The target was proteasome assembly chaperone 4-like from Thoracicalcarea, possibly a single domain of it: MVEPAEPRLGTHSFNCRHQSSIVHCQVLRLADSFFLWLADSPSFQQLAVGMPRGPEAVSSLLLNQGVRGQSDQLASRLARRTGKQVFVSCNVNLEDAALRQALEARVVEELKECPDKF

The starting binder was an antibody Fv: VH: QVQLVESGGGVVQPGRSLRLSCAASGFTFSSYTMHWVRQAPGKGLEWVAVIFYDTGSKYYTDSVKGRFTISRDNSKNTLYLQMNTLRAEDTAVYYCARLPQTGRLGILLYFEVWGKGTTVTVSS VL: DIQMTQSPSSLSASVGDRVTITCRASQSIIDDLNWYQQKPGKAPKLLIYAASKLQSGVPSRFSGSGSGTDFTLTISSLQPEDFATYYCQQTMWLPFTFGGGTKVEIK

Structure prediction before any mutation:
Amino acid sequence: MVEPAEPRLGTHSFNCRHQSSIVHCQVLRLADSFFLWLADSPSFQQLAVGMPRGPEAVSSLLLNQGVRGQSDQLASRLARRTGKQVFVSCNVNLEDAALRQALEARVVEELKECPDKF
Amino acid sequence: QVQLVESGGGVVQPGRSLRLSCAASGFTFSSYTMHWVRQAPGKGLEWVAVIFYDTGSKYYTDSVKGRFTISRDNSKNTLYLQMNTLRAEDTAVYYCARLPQTGRLGILLYFEVWGKGTTVTVSS
Amino acid sequence: DIQMTQSPSSLSASVGDRVTITCRASQSIIDDLNWYQQKPGKAPKLLIYAASKLQSGVPSRFSGSGSGTDFTLTISSLQPEDFATYYCQQTMWLPFTFGGGTKVEIK
């Protein structure tokens, strides 16, 4: 009898609540990387990739349609923490440092609680 | 049983190079992410570098990037730190340190095992 | 980079005293906070991880508390072997950063 292979891709959803705002968070687990989508509405206006290289994780902004999501900074931080390639699509304005830090903390918390989803 | 032993420290002039080694025993070395941490005389602890067990990705503190290279040889259970262009401020005791075994993505991040340290002195 | 501010830098205490050391992060680190003990000439030893979890083999008089930005290490009844320097460390983001240390000395 052949044992079924474990799925190599997976999806996972969670939310970040900050004051009166809710940011929806979705993760697509890939073989040796993951993709993180963050938005308060259905939107895909920004995409960055973070590469785990040297003392400064290198990131590239691949799509930018004007939202101030700071996808490249988050991709760089997550690549540095995980040692993995990371894609980030953040479609929420993160110029407010309090919201940015809350969202970053929520993502790291989920990574720690559900590591197999990333 | 689990042991890390550093070697390769010494007294050198500024601008010279040293290679530190950290010999590991008592565990499956290839399954662990490894770090270097240093402590200047009479000072606190400073993180220096990491090499990830799975991807081999490397990161360094700003003051050493471009000058230091972390590496590993899993067949010899040995971690290395190549230190080029040494400066007086690199004078410290250098420790290798091991994270706990984590599956994916850095879930438990603390230095559970430390070596005894090796001393590097950079002076003219 | 995340700065860790540890206080006091030193303190004097007697055997049996309750000792409290604080550590503040420049931004939220959730519970990615560790405490280490270091004696002269020795490598650091892990006491507490994840802010409050006691490492195996560490006496129960050590406890950690806090989350977010403010953290505390408590020694409920100081013993002679506890005179050492204590360091906090954040591990939320690289570079991992340590507090400046707290030297606990005999009064």
């Amino acid at each position: 009898m052949v044992e079924p292979a474990e799925p190599r891709l997976g999806t996972h959803s969670f939310n970040c609540r900050h004051q009166s705002s809710i940011v929806h968070c979705q993760v697509l687990r890939l073989a040796d990387s993951f993709f993180l989508w963050l938005a308060d509405s259905p939107s895909f206006q920004q995409l960055a990739v973070g590469m785990p290289r040297g003392p400064e994780a290198v990131s590239s902004l691949l799509l930018n349609q004007g939202v101030r999501g700071q996808s490249d900074q988050l991709a760089s931080r997550l690549a540095r923490r995980t040692g993995k390639q990371v894609f980030v699509s953040c479609n929420v304005n993160l110029e407010d440092a309090a919201l940015r830090q809350a969202l970053e903390a929520r993502v790291v918390e989920e990574l720690k609680e559900c590591p197999d989803k990333f | 049983q689990v042991q890390l032993v550093e070697s390769g420290g010494g007294v050198v002039q500024p601008g010279r190079s040293l290679r530190l080694s950290c010999a590991a025993s008592g565990f499956t070395f290839s399954s662990y992410t490894m770090h270097w941490v240093r402590q200047a005389p009479g000072k606190g602890l400073e993180w220096v570098a990491v090499i990830f067990y799975d991807t081999g990705s490397k990161y360094y503190t700003d003051s050493v990037k471009g000058r230091f290279t972390i590496s590993r040889d899993n067949s010899k259970n040995t971690l290395y730190l190549q230190m080029n262009t040494l400066r007086a401020e690199d004078t410290a005791v250098y420790y290798c340190a091991r994270l706990p075994q984590t599956g994916r993505l850095g879930i438990l991040l603390y230095f559970e095992v430390w070596g005894k340290g090796t001393t590097v002195t950079v002076s003219s | 980079d995340i700065q860790m501010t540890q206080s006091p830098s030193s303190l004097s205490a007697s055997v049996g005293d309750r000792v409290t050391i604080t550590c503040r992060a420049s931004q939220s680190i959730i519970d990615d906070l560790n405490w280490y003990q270091q004696k002269p000439g020795k490598a650091p030893k892990l006491l507490i991880y994840a802010a409050s979890k006691l490492q195996s083999g560490v006496p129960s008089r050590f406890s950690g508390s806090g989350s977010g930005t403010d953290f505390t290490l408590t020694i409920s009844s100081l013993q002679p072997e506890d005179f050492a320097t204590y360091y906090c460390q954040q591990t939320m983001w690289l570079p991992f950063t340590f507090g400046g240390g707290t030297k606990v000395e005999i009064k």

The site comprised a helical stretch carrying Arg77, Leu78, Arg80, Arg81 and Thr82, a second running from Gln101 to Pro115, and loops at Pro52–Pro55 and Gly83–Lys84. Numbering is sequential along each chain; binder residues are marked VH or VL, and unmarked ones belong to the target. All structures and binding effects here were computed, not measured. Each trial was built on, and compared with, the best design so far, called the reference.

Trial 1 was VL I30R in CDR-L1, where the isoleucine lay against Ala105, Val108 and Glu109. The variant was predicted to bind much more weakly. It had no reliable pose to inspect, but a long, charged side chain may have fitted poorly on this partly nonpolar surface, even with Glu109 nearby.

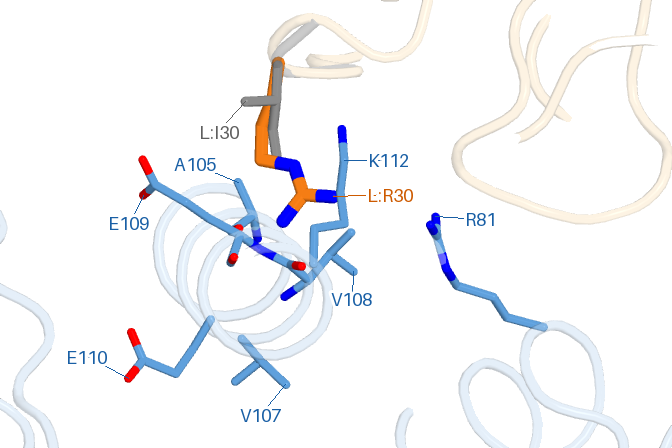
VL I30R overlaid on the reference pose near Ala105, Val108 and Glu109, with the old side chain gray, the new one orange and target residues blue. Throughout, dashed lines are the polar contacts of just the one model drawn; the text goes by what most predictions agree on, which may be fewer bonds.

Trial 2 combined VH T55S + VL W93M. The CDR-H2 threonine hydrogen-bonded to the Gly83 backbone, and the CDR-L3 tryptophan contacted Arg77, Leu78, Arg81, Glu104 and Val108. The calculation strongly disfavored the pair and left its placement uncertain. Losing the broad indole ring that spanned both helices seemed the likelier cause, though neither substitution was tested alone.

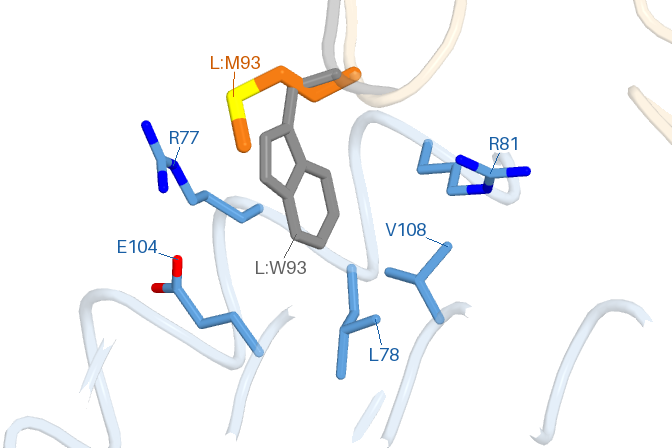
VL W93M overlaid on the reference pose among Arg77, Leu78, Arg81, Glu104 and Val108.

In trial 3, VL I30L + VL L94D altered the isoleucine on Ala105, Val108 and Glu109 and the CDR-L3 leucine resting on Arg80. The predicted effect was strongly negative, with no dependable pose. Aspartate might have paired with Arg80, but it also removed nonpolar contact, and leucine's different branching could have mattered too.

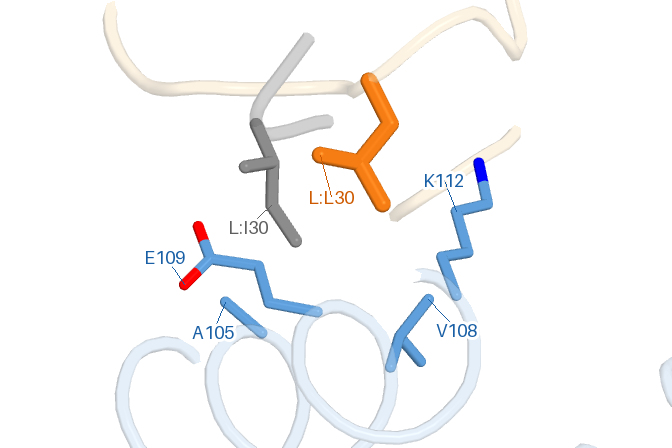
VL I30L beside Ala105, Val108, Glu109 and Lys112.

Trial 4, VL W93L + VL L94W, swapped the tryptophan between the helices with the leucine on Arg80. Predicted binding was far weaker, and the complex could not be modelled confidently. The composition was unchanged, suggesting that the position of the large ring mattered.

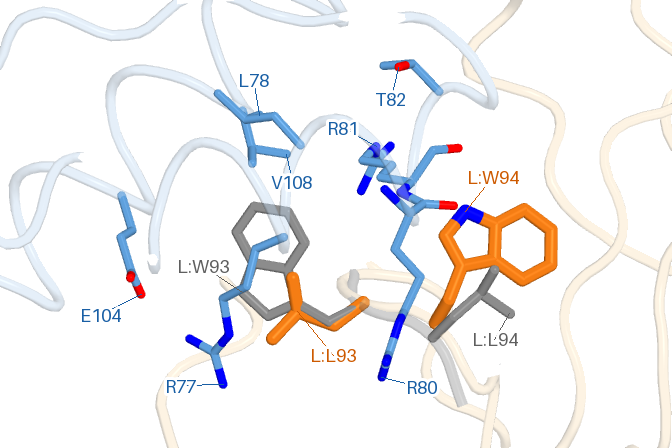
VL W93L + VL L94W overlaid on the reference pose near Arg77, Leu78, Arg80, Arg81 and Val108.

Trial 5 was VH L109R, at a CDR-H3 leucine that only grazed Arg81. Predicted binding was essentially unchanged. The arginine packed against Arg81 but brought like charges together, and the VH Gly106 backbone lost its hydrogen bond to Arg81. Gains and costs may have cancelled, and the reference stayed as it was.

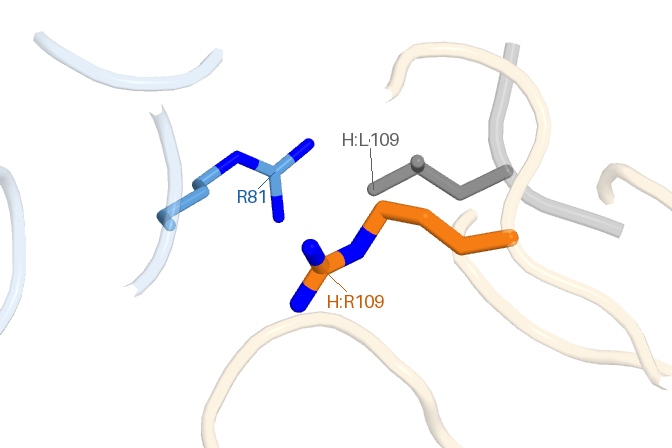
VH L109R next to Arg81.

Trial 6 paired VH I107V + VH L109F in CDR-H3, changing the isoleucine on Lys112 and Pro115 and that same leucine near Arg81. The calculation favored this design, which became the reference. Valine kept the isoleucine's contacts, while phenylalanine packed against Arg81. An aromatic ring can lie along an arginine without charge repulsion, a plausible source of the gain, although valine may have contributed.

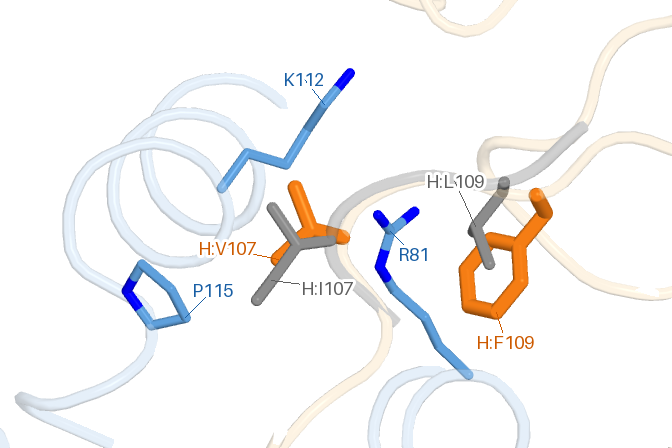
VH I107V + VH L109F with Arg81, Lys112 and Pro115.

Trial 7 tested VL D32R, where the CDR-L1 aspartate formed salt bridges with Arg81 and Lys112. The predicted effect was large and negative. No trustworthy pose emerged, but the charge reversal presumably replaced attraction to those basic residues with repulsion.

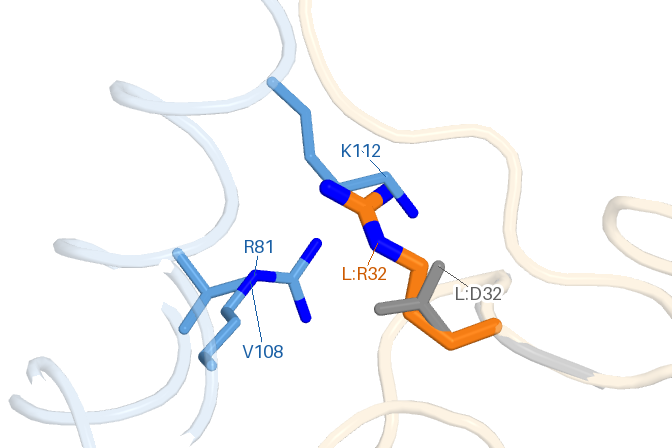
VL D32R overlaid on the reference pose near Arg81, Val108 and Lys112.

Trial 8 was VH D54N, at a CDR-H2 aspartate salt-bridged to Lys84. The variant was predicted to bind more tightly and became the reference. Asparagine only brushed Gly83, and its neighbors rearranged: VH Thr55 gave up its hydrogen bond to Gly83 and settled against Pro52 and Arg53, while VH Phe52 left Gly83 and VH Tyr59 left Ala57. Perhaps the loop sat better without the salt bridge, but the contacts offered no clear explanation.

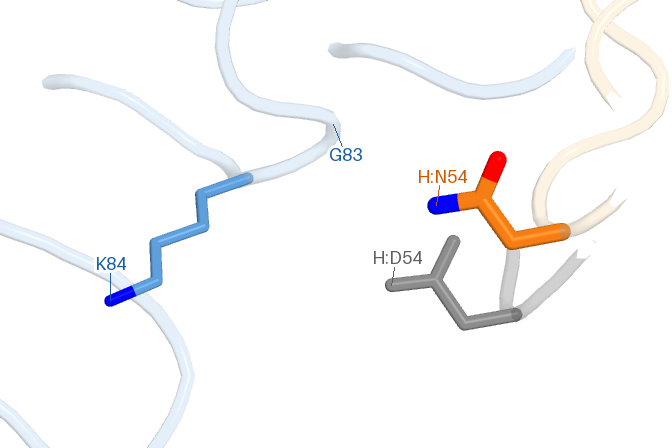
VH D54N beside Gly83 and Lys84.

Trial 9 combined VH G106R + VL D32N. The CDR-H3 glycine hydrogen-bonded to Arg81 through its backbone, and the aspartate bridged Arg81 and Lys112. The pair was heavily disfavored by the calculation. Asparagine retained hydrogen bonds to both partners, but without the charge. The arginine lay on Thr82, and the backbone bonds from VH positions 106 and 107 to Arg81 disappeared. Either substitution could have weakened the hold on Arg81.

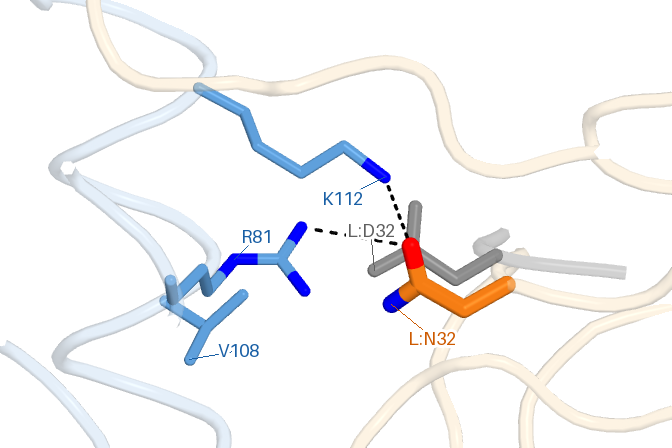
VL D32N with Arg81, Val108 and Lys112.

In trial 10, VH G106R + VH V107F replaced two residues whose backbones bonded to Arg81; the valine also touched Pro115. The design was predicted to bind more weakly. Arginine scarcely reached Pro115 and Asp116, and phenylalanine lay on Arg81 and Thr82. Both backbone bonds were lost, although VL Thr91 gained one to Arg81. The added bulk probably reshaped the loop.

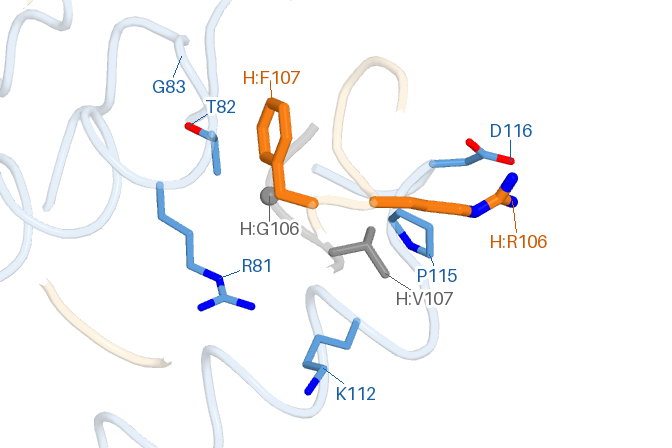
VH G106R + VH V107F near Arg81, Thr82, Pro115 and Asp116.

Trial 11, VH G106R + VL L94T, changed the glycine bonded to Arg81 and the leucine on Arg80. The predicted effect was sharply negative. The new arginine made only glancing contact with Arg81, as did the threonine with Arg80. Small packing gains by VH Tyr59 and VH Leu105 apparently could not compensate for loosening the grip on both target arginines.

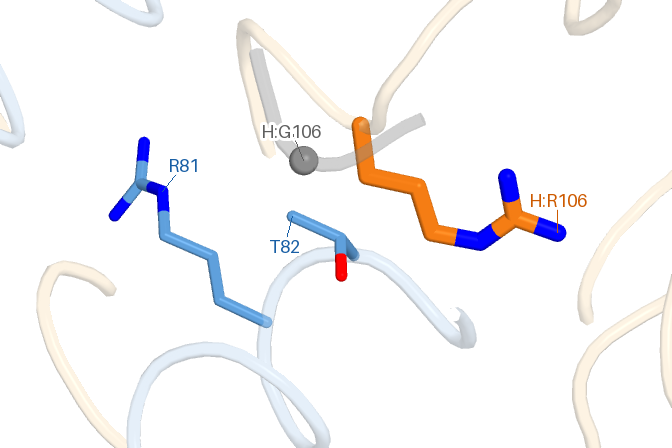
VH G106R near Arg81 and Thr82.

Trial 12 was VH Y59F + VL D31F. The CDR-H2 tyrosine lay against Arg80, and the CDR-L1 aspartate formed a salt bridge with Lys112. The calculation strongly disfavored the combination and found no convincing pose. Trading a salt bridge for a bulky ring was the more drastic change, but the missing tyrosine hydroxyl could not be ruled out.

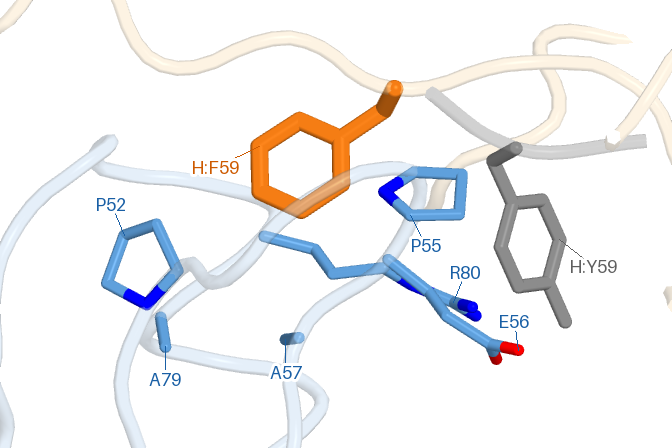
VH Y59F near Pro55, Ala57, Ala79 and Arg80.

Trial 13 introduced VH S57N + VH R104M. The CDR-H2 serine hydrogen-bonded to the Pro52 backbone, and the CDR-H3 arginine rested on Pro115 and Asp116. Binding was predicted to be much weaker. Asparagine bonded to the backbones of Pro52 and Arg53, but VH Thr55 lost contact with Arg53, and methionine found no stable partner. Losing the arginine near acidic Asp116 may have hurt, though the contacts hardly accounted for so large a drop.

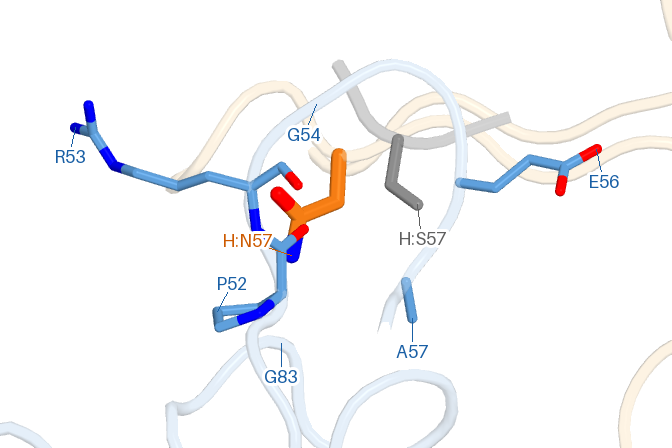
VH S57N with Pro52, Arg53 and Gly54.

Trial 14 combined VH K58I + VL I30P. The CDR-H2 lysine only skimmed Gly54, Pro55 and Glu56, while the isoleucine lay on Ala105, Val108 and Glu109. The predicted effect was positive, and this design became the reference. The new VH isoleucine packed on Pro55, with its backbone hydrogen-bonded to the Gly54 backbone and to Arg80. Proline kept contact with Ala105 and Glu109, and VL Trp93 gained packing on Leu74 and a hydrogen bond to Glu104. Beta-branched isoleucine may have steadied an extended backbone, and proline may have stiffened CDR-L1, but their contributions were not separated.

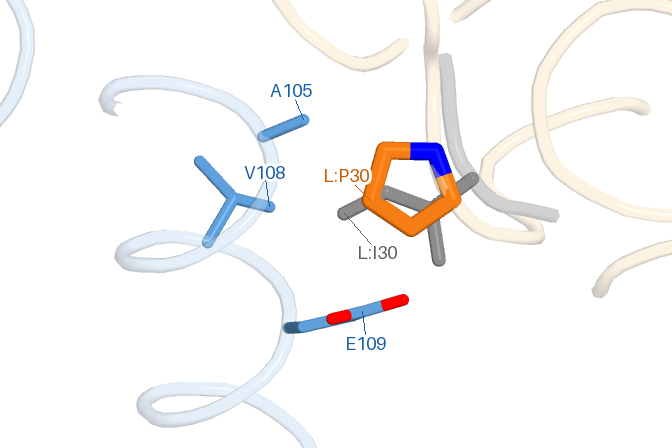
VL I30P against Ala105, Val108 and Glu109.

Trial 15, VH Y59T + VH G106L, replaced the tyrosine on Arg80 and the glycine bonded to Arg81. The calculation disfavored it. Threonine made only marginal contact with Pro55 and Arg80, leucine had no lasting target contact, VH Val107 left Pro115, and VH Arg104 came close to the like-charged Lys84. Lost aromatic packing and a shifted CDR-H3 were both plausible causes.

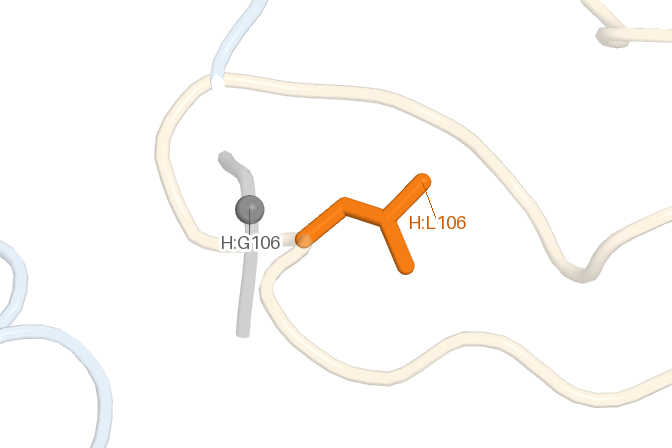
VH G106L, with the old binder overlaid on the new pose and no target residue close enough to draw.

Trial 16 was VH F52G, at a CDR-H2 phenylalanine lying against Arg80. The variant was predicted to bind far more weakly, and its pose was unresolved. Glycine removed the ring and probably made the loop more flexible as well.

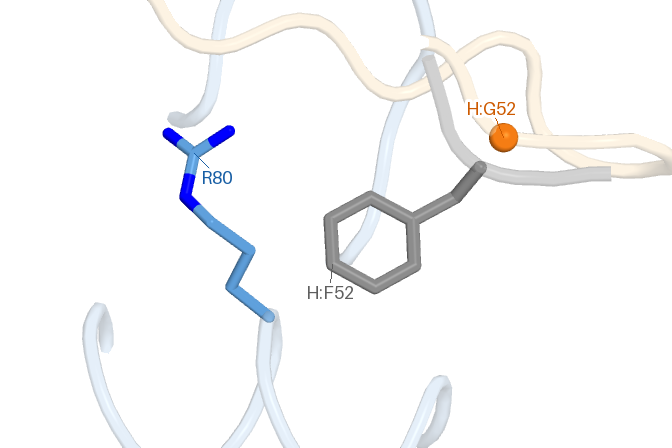
VH F52G overlaid on the reference pose beside Arg80.

The best design was therefore that of trial 14, carrying VH D54N + VH K58I + VH I107V + VH L109F + VL I30P. It was predicted to bind much more tightly than the starting Fv, with a confidently modelled interface.

Its sequence was: VH: QVQLVESGGGVVQPGRSLRLSCAASGFTFSSYTMHWVRQAPGKGLEWVAVIFYNTGSIYYTDSVKGRFTISRDNSKNTLYLQMNTLRAEDTAVYYCARLPQTGRLGVLFYFEVWGKGTTVTVSS VL: DIQMTQSPSSLSASVGDRVTITCRASQSIPDDLNWYQQKPGKAPKLLIYAASKLQSGVPSRFSGSGSGTDFTLTISSLQPEDFATYYCQQTMWLPFTFGGGTKVEIK

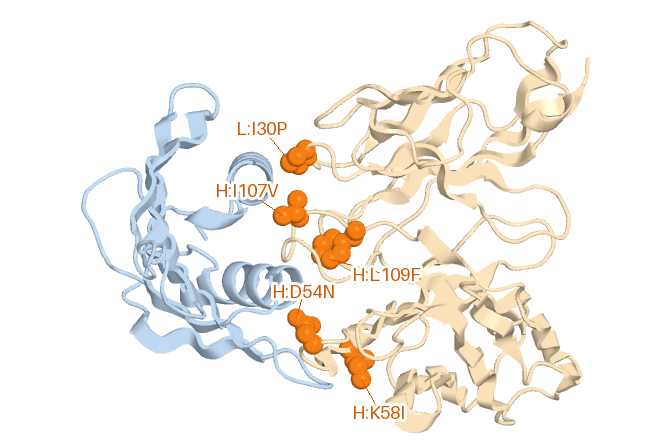
The whole final complex, with the target pale blue, the binder pale orange and side chains that differ from the start as orange spheres.

The predictions favored a binder built around the target's Arg80, Arg81 and Lys112. Arg80 was covered by aromatic and aliphatic side chains from VH Phe52, VH Tyr59 and VL Leu94. Arg81 took a ring from VH Phe109, backbone hydrogen bonds from VH Gly106, VH Val107 and VL Met92, and a salt bridge from VL Asp32, which also joined VL Asp31 in pairing with Lys112. The favored designs kept the large VL Trp93 between the helices, and the best had compact nonpolar residues at VL 30 facing Ala105 and VH 58 facing Pro55. A neutral amide was preferred to aspartate at VH 54, so not every salt bridge was worth keeping.

The clearest things to avoid were arginine at VL 30 or VL 32 and removal of the VH Phe52 ring. On evidence from combined substitutions only, the predictions also argued against enlarging VH Gly106, replacing VL Trp93 or VL Leu94, and neutralizing either CDR-L1 aspartate.